Q: The target is a helix-turn-helix type 11 domain-containing protein from Planctomycetota.

Target sequence: MADIFSVEKSQLRRLMTLCRHLQPKTGTPMSQLMAKGKASRRTIYRDFVSLKEFGIKVELCQGGYYIRQSTAKCKQMFVDSLRKSLDKLIASCM

Starting nanobody: DVQLVESGGGLVQPGGSLRLSCAASGDTDSIILMGWYRQAPGKQRELVATILLEEITVYADSVKGRFTISRDNAKNTVYLQMNSLRPEDTAVYYCNAIALTGGGRSYNYWGQGTLVTVSS

The predicted pose of the binder on its target:
């Protein structure tokens, strides 16, 4: 699982936005993801790679892109990554 | 550099409420995470609550449902609303901020602490 502190602030904010808009199992078109993420197609594809490093696999169907995790599950996965990163950072700096 | 100033600590009876504030100044644009830790006498400092990018909150199990963390980005200030306080909540509460800089480095900042005493 990726270290949440290894991701730039703007990218992390965009990953959370994408998770919300990847919920419909009918898929979300790339153009809508680009609009919601305020980012280029290339950037959105890089974000998909980053999501996979957090354990969130973006899948493609006829209507576009989707993920299997609910919004609540995505938040919990980011919470879990944050807890691990905090334990290491706080222990090393105390 | 980031500077953190806590306020709001004090003496309160069990069942009471307090609201802690922590104002961040300096290079606040780099801050990704703000939160609260506490340390009771003879114990290790422990996480109470933290908020990531105004969206993801993490709470210690012992405070869930009683404490609420929030952030006012316009003031670069994080708040901890503490309700239904218990004697075991007695501790020095420390504000924490984590900032990310270029090159993947992170910096961990602490306030001086504010004492919360819950006693009859």
């Amino acid at each position: 699982m990726a270290d949440i502190f290894s991701v730039e602030k703007s990218q992390l904010r965009r990953l959370m936005t994408l998770c919300r808009h990847l919920q419909p199992k009918t898929g979300t078109p790339m153009s809508q993801l680009m609009a919601k993420g305020k980012a280029s197609r290339r950037t959105i594809y890089r974000d998909f790679v980053s999501l996979k490093e957090f354990g969130i696999k973006v899948e493609l169907c006829q209507g576009g892109y989707y993920i299997r995790q609910s919004t609540a599950k995505c938040k919990q996965m980011f919470v879990d990554s944050l807890r691990k990163s905090l334990d290491k950072l706080i222990a090393s700096c105390m | 550099d980031v500077q953190l100033v806590e306020s709001g600590g004090g003496l309160v009876q069990p069942g009471g409420s307090l609201r802690l504030s922590c104002a961040a100044s300096g290079d606040t644009d780099s801050i990704i995470l703000m939160g609260w830790y506490r340390q009771a006498p003879g114990k290790q400092r422990e996480l109470v609550a933290t908020i990531l990018l105004e969206e993801i909150t993490v709470y210690a199990d012992s405070v869930k449902g009683r404490f609420t963390i929030s952030r006012d980005n316009a003031k670069n200030t994080v708040y901890l609303q503490m309700n239904s306080l218990r004697p075991e909540d007695t501790a020095v509460y420390y504000c924490n901020a984590i900032a990310l800089t270029g090159g993947g480095r992170s910096y961990n900042y602490w306030g001086q602490g504010t004492l919360v005493t819950v006693s009859s």

A: All structures and binding outcomes here are computer predictions, not measurements.

Q: Numbering each chain sequentially, what happens with tyrosine in place of the binder's Leu33, in CDR1, and serine in place of Ile98, in CDR3?

A: The mutant ranks worse and is set aside. Tyrosine keeps the target's Leu86 but trades Leu82 for Phe5. Ile98 lies against the target's Phe5 and Leu89, whereas serine only grazes Leu89. Lost hydrophobic contact may be the cost, though either edit could be responsible.

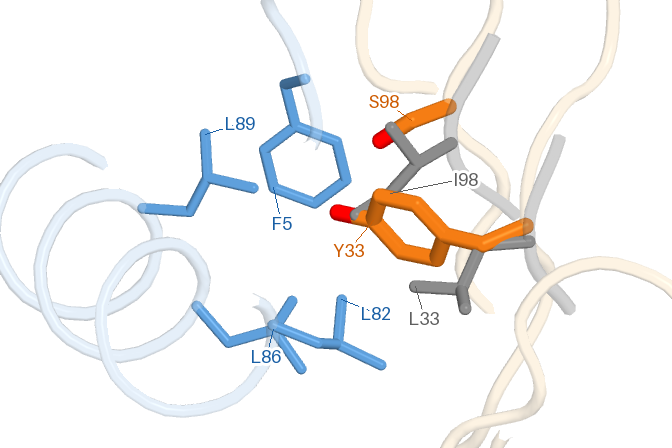
Tyrosine at 33 and serine at 98 near the target's Phe5, Leu82, Leu86 and Leu89, with old side chains gray, new ones orange and target residues blue. Each close-up shows one of several predicted models, with close polar atoms joined by dashes; the description keeps to bonds found in a majority of the models.

Q: And arginine in place of Leu100, in CDR3?

A: The modelled interaction gets stronger, and this becomes the working design. Like leucine, arginine rests against the target's Phe5, but it also hydrogen-bonds to that residue's backbone. That bond plausibly outweighs the contacts lost at the binder's Asp29, Ile98 and Trp110.

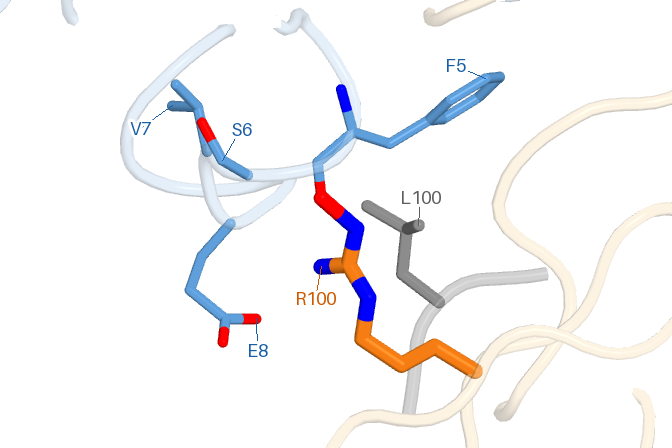
Arginine at 100 beside the target's Phe5, Ser6, Val7 and Glu8.

Q: What about arginine in place of neighboring Thr101?

A: The ranking is about the same, so threonine stays. Neither side chain makes lasting contact with the target.

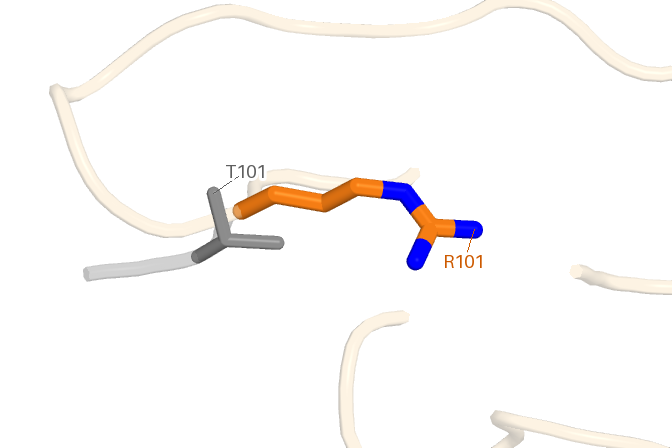
Arginine at 101, with no target residue close enough to draw.

Q: How does phenylalanine in place of Leu33 fare?

A: It is a far poorer predicted binder. Both side chains touch the target's Phe5 and Leu82, while the binder's Ile32 loses Phe5. The ring may fit awkwardly, but the contacts hardly explain so large a drop.

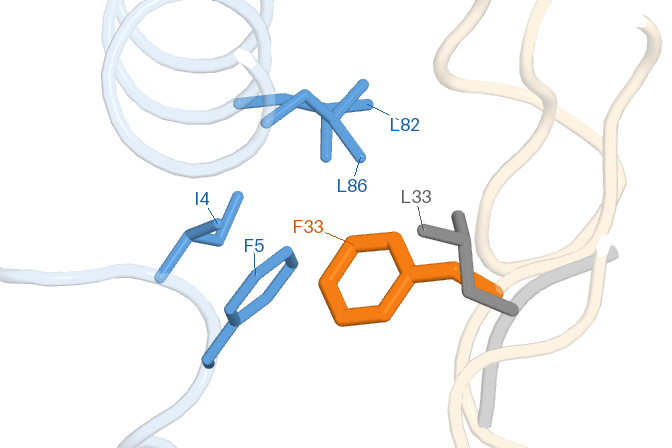
Phenylalanine at 33 among the target's Ile4, Phe5, Leu82 and Leu86.

Q: And isoleucine in place of Leu33, with threonine in place of Ile98?

A: That pair ranks worse. Position 33 keeps the same partners, while the smaller, more polar threonine leaves the target's Leu89 for Phe5. The binder's Arg71 also comes near the target's Lys9, a like charge. Any of these shifts could contribute.

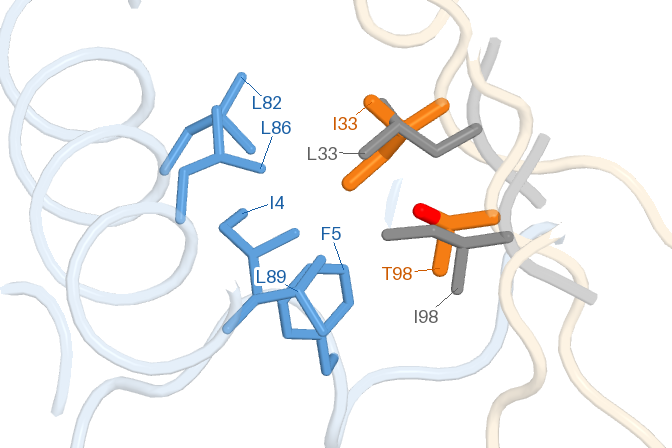
Isoleucine at 33 and threonine at 98 near the target's Phe5, Leu82 and Leu89.

Q: In CDR2, what comes of isoleucine in place of Leu52 and arginine in place of Thr57?

A: The modelled interaction gets much weaker. Leucine reaches the target's Ile4 and Leu12, but isoleucine meets Leu82 instead. Threonine brushes the target's Val79, and arginine finds no stable partner. Branching nearer the backbone may spoil the fit at 52, though that edit is not isolated.

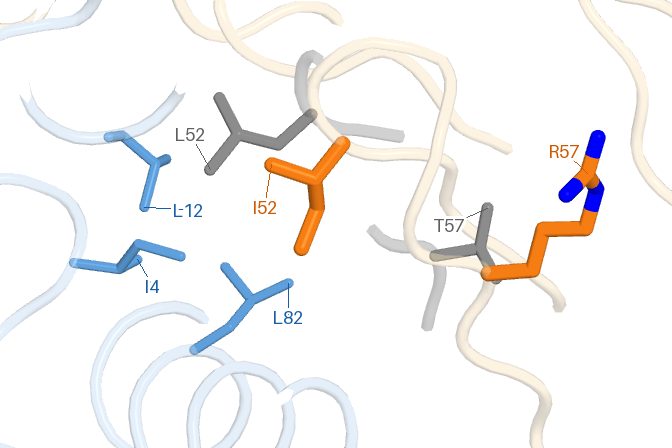
Isoleucine at 52 and arginine at 57, with the target's Ile4, Leu12 and Leu82.

Q: What about aspartate in place of Glu54, also in CDR2?

A: It ranks worse, so glutamate stays. Both acids form a salt bridge with the target's Arg13. The shorter aspartate may do so with less favorable geometry, which the contacts alone cannot confirm.

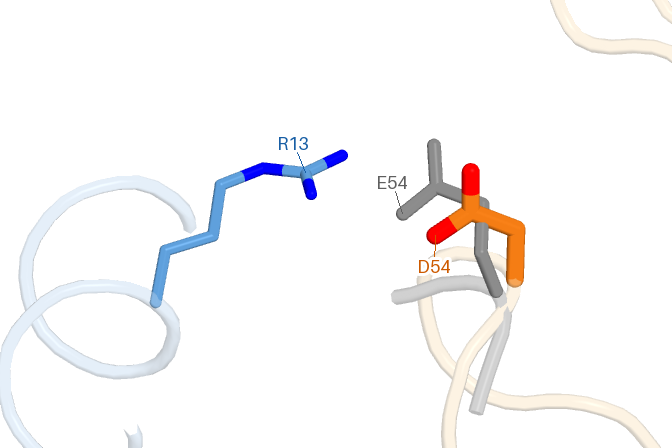
Aspartate at 54 beside the target's Arg13.

Q: What happens with glutamate in place of Ile31, in CDR1, plus valine in place of Leu53 and isoleucine in place of Val58, in CDR2?

A: This is a better predicted binder, and the working design takes all three. Ile31 offers the target's Lys9 a backbone hydrogen bond, whereas glutamate forms a salt bridge with it. Position 53 still touches the target's Lys9, Leu12 and Arg13, and position 58 still touches Leu82 and Arg83. The charge pair is a tempting explanation, but this mutant cannot separate the edits.

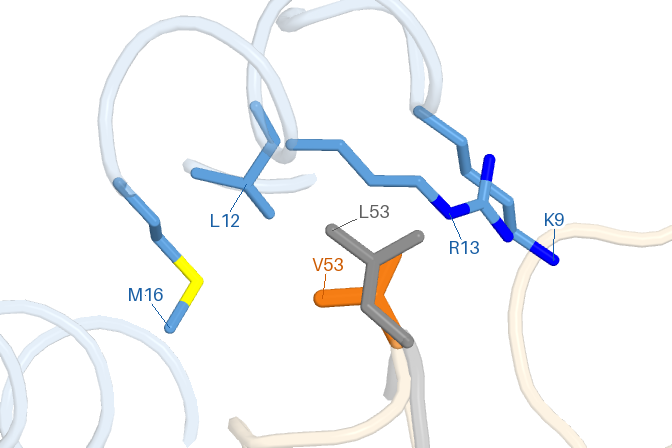
Valine at 53 with the target's Lys9, Leu12, Arg13 and Met16.

Q: And isoleucine back in place of Glu31?

A: The ranking barely moves, and Glu31 remains. The salt bridge gives way to a glancing contact with the target's Lys9, so it seems to add little alongside the binder's Val53 and Ile58.

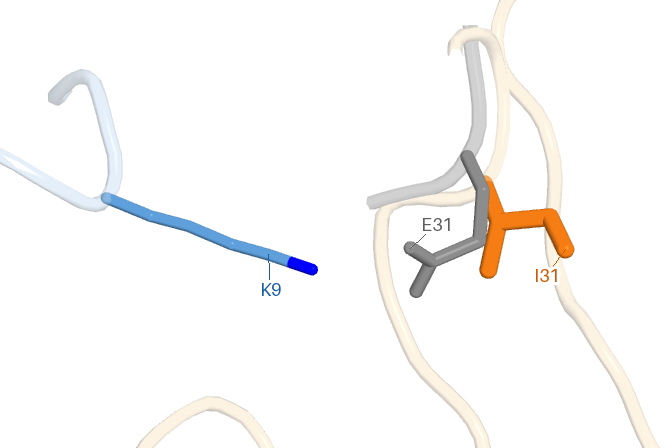
Isoleucine at 31 near the target's Lys9.

Q: What does threonine in place of Asn108, in CDR3, do?

A: The modelled interaction is essentially unchanged, and asparagine is kept. It has no consistent partner here, and threonine only skims the target's Cys93.

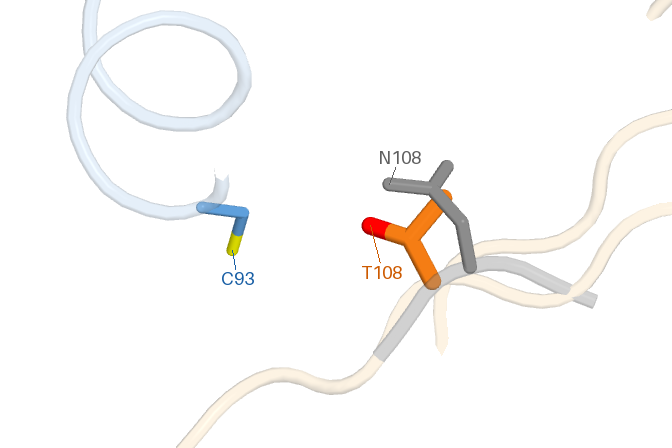
Threonine at 108 near the target's Cys93.

Q: How about phenylalanine in place of Ile56, in CDR2, with threonine in place of Ser106, in CDR3?

A: The mutant ranks far worse. Ile56 nestles among the target's Leu12, Met16, Phe78, Val79 and Leu82. Phenylalanine gives up the last two and picks up Lys75. Threonine makes fuller contact with the target's Leu89 than serine does.

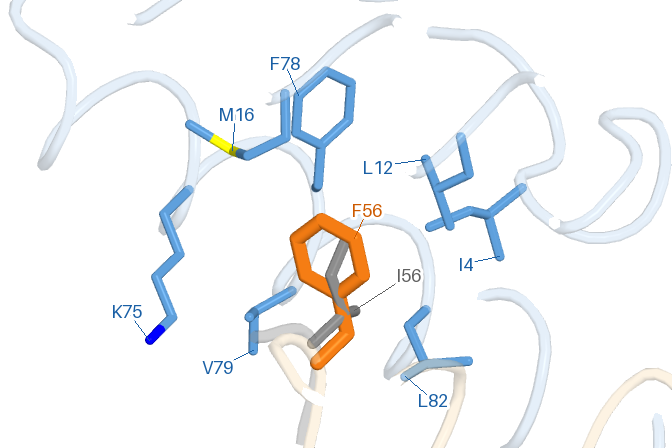
Phenylalanine at 56 with the target's Leu12, Met16, Lys75, Phe78, Val79 and Leu82.

Q: And phenylalanine in place of Ile56 alone?

A: Again the modelled interaction gets much weaker, so this edit suffices for a large loss. The ring reaches the target's Ile4 but once more misses Val79 and Leu82. This hydrophobic patch appears to suit a compact, branched side chain better than a broad, rigid one.

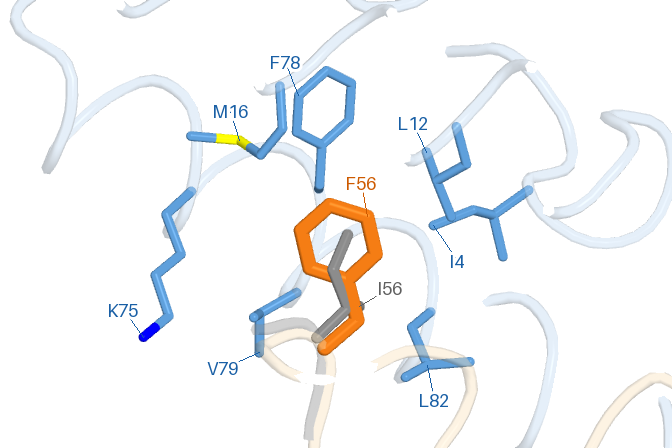
Phenylalanine at 56 with the target's Ile4, Leu12, Met16, Phe78, Val79 and Leu82.

Q: What follows from leucine in place of Val53 and valine in place of Ile58?

A: It ranks better and becomes the working design. Both restored residues keep the same partners, so their own contacts do not explain the gain. Elsewhere, Glu31 adds a backbone hydrogen bond to the target's Lys9, and the binder's Ile32 and Ile98 reach Leu89 and Cys93, while some contact with Phe5 and Leu82 is lost. Only Glu31 separates this mutant from the earlier Arg100 design, suggesting that glutamate does help alongside Leu53 and Val58.

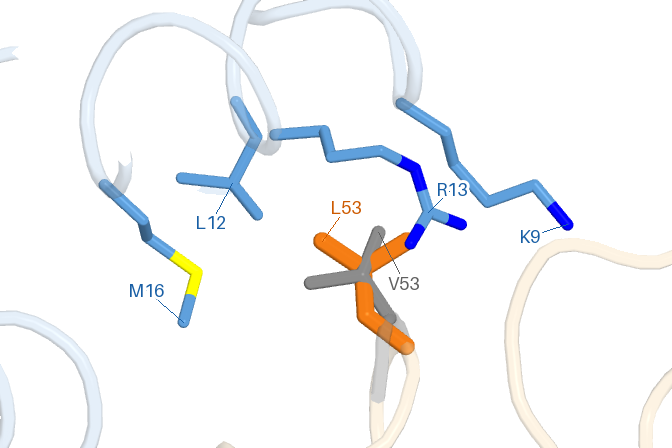
Leucine at 53 with the target's Lys9, Leu12, Arg13 and Met16.

Q: What about glutamate in place of Tyr107, in CDR3?

A: The result is a far poorer predicted binder. Tyrosine lies against the target's Met94, while glutamate holds on to nothing. The binder's Arg105 also loses Met94, and Ile98 loses Cys93. A charged group probably cannot replace the ring against this nonpolar end of the target.

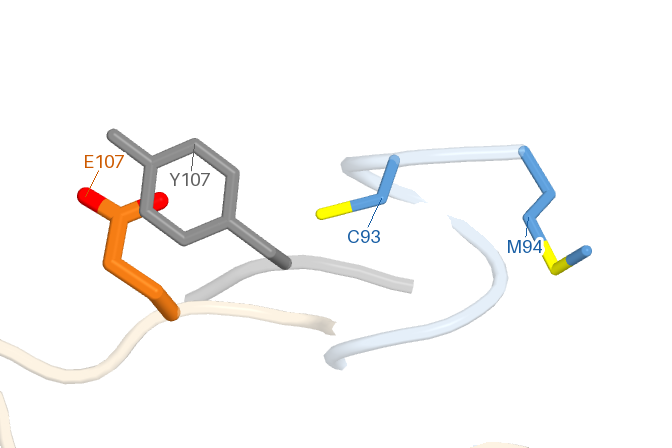
Glutamate at 107 with the target's Cys93 and Met94.

Q: And isoleucine in place of Leu52, aspartate in place of Glu55, also in CDR2, and leucine in place of Arg100?

A: This ranks far worse, and its position on the target is too uncertain to read new contacts. In the working design, Leu52 touches the target's Ile4 and Leu12, Glu55 touches Met16, and Arg100 bonds to the Phe5 backbone. Leucine's side chain cannot make that bond, but no single edit can be blamed.

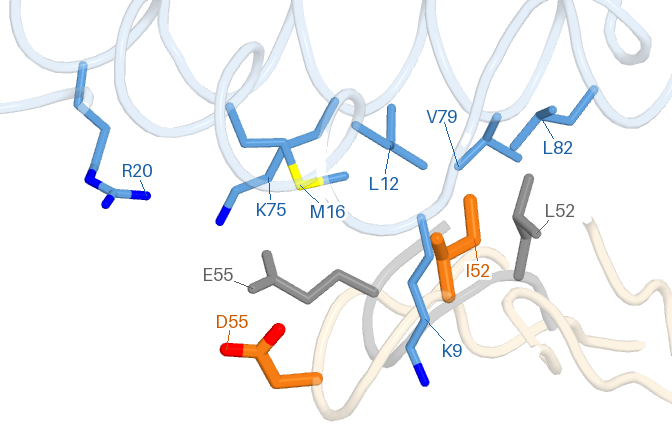
Isoleucine at 52 and aspartate at 55, with target residues including Leu12, Met16 and Arg20.

Q: What about valine in place of Leu33 and methionine in place of Ser106?

A: The modelled interaction gets weaker. Valine keeps leucine's contact with the target's Phe5. Ser106 touches the target's Cys93 and shares a backbone-to-backbone hydrogen bond with Met94, but methionine abandons both for Phe5. Losing that hold may matter, though valine could also contribute.

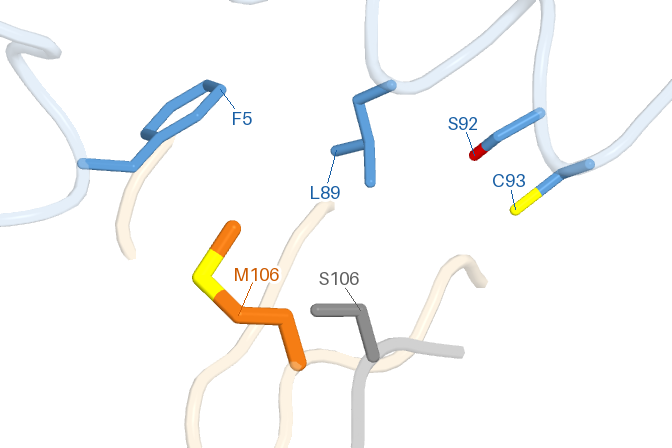
Methionine at 106 with the target's Phe5, Leu89, Ser92 and Cys93.

Q: Which design is best overall?

A: The one with glutamate in place of Ile31 and arginine in place of Leu100. It ranks far better than the start, and its predicted interface is confident.

Final sequence: DVQLVESGGGLVQPGGSLRLSCAASGDTDSEILMGWYRQAPGKQRELVATILLEEITVYADSVKGRFTISRDNAKNTVYLQMNSLRPEDTAVYYCNAIARTGGGRSYNYWGQGTLVTVSS

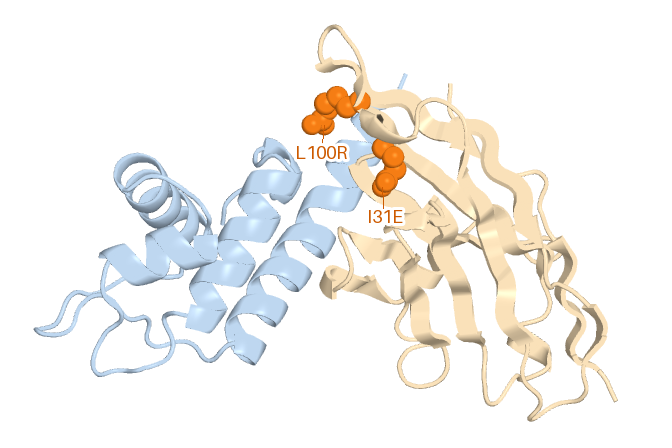
The final complex, target pale blue and binder pale orange, with side chains that differ from the start as orange spheres.

Q: What does this target want from a binder?

A: The predictions favor aliphatic side chains against its hydrophobic helical surface: Ile56 among the target's Leu12, Met16, Phe78, Val79 and Leu82, supported by the binder's Leu52, Leu53 and Val58, with Leu33 on the target's Phe5 and Ile98 on Leu89. They favor Glu54 and, depending on the other residues, Glu31 opposite the target's Arg13 and Lys9, and Arg100 bonding to the Phe5 backbone. The binder's small Ser106 and aromatic Tyr107 hold the target's end at Cys93 and Met94.

The predictions disfavor phenylalanine at 33 or 56, a shorter acid at 54 and glutamate at 107. Isoleucine at 52 and small polar residues at 98 also look unfavorable, though they appear only alongside other edits.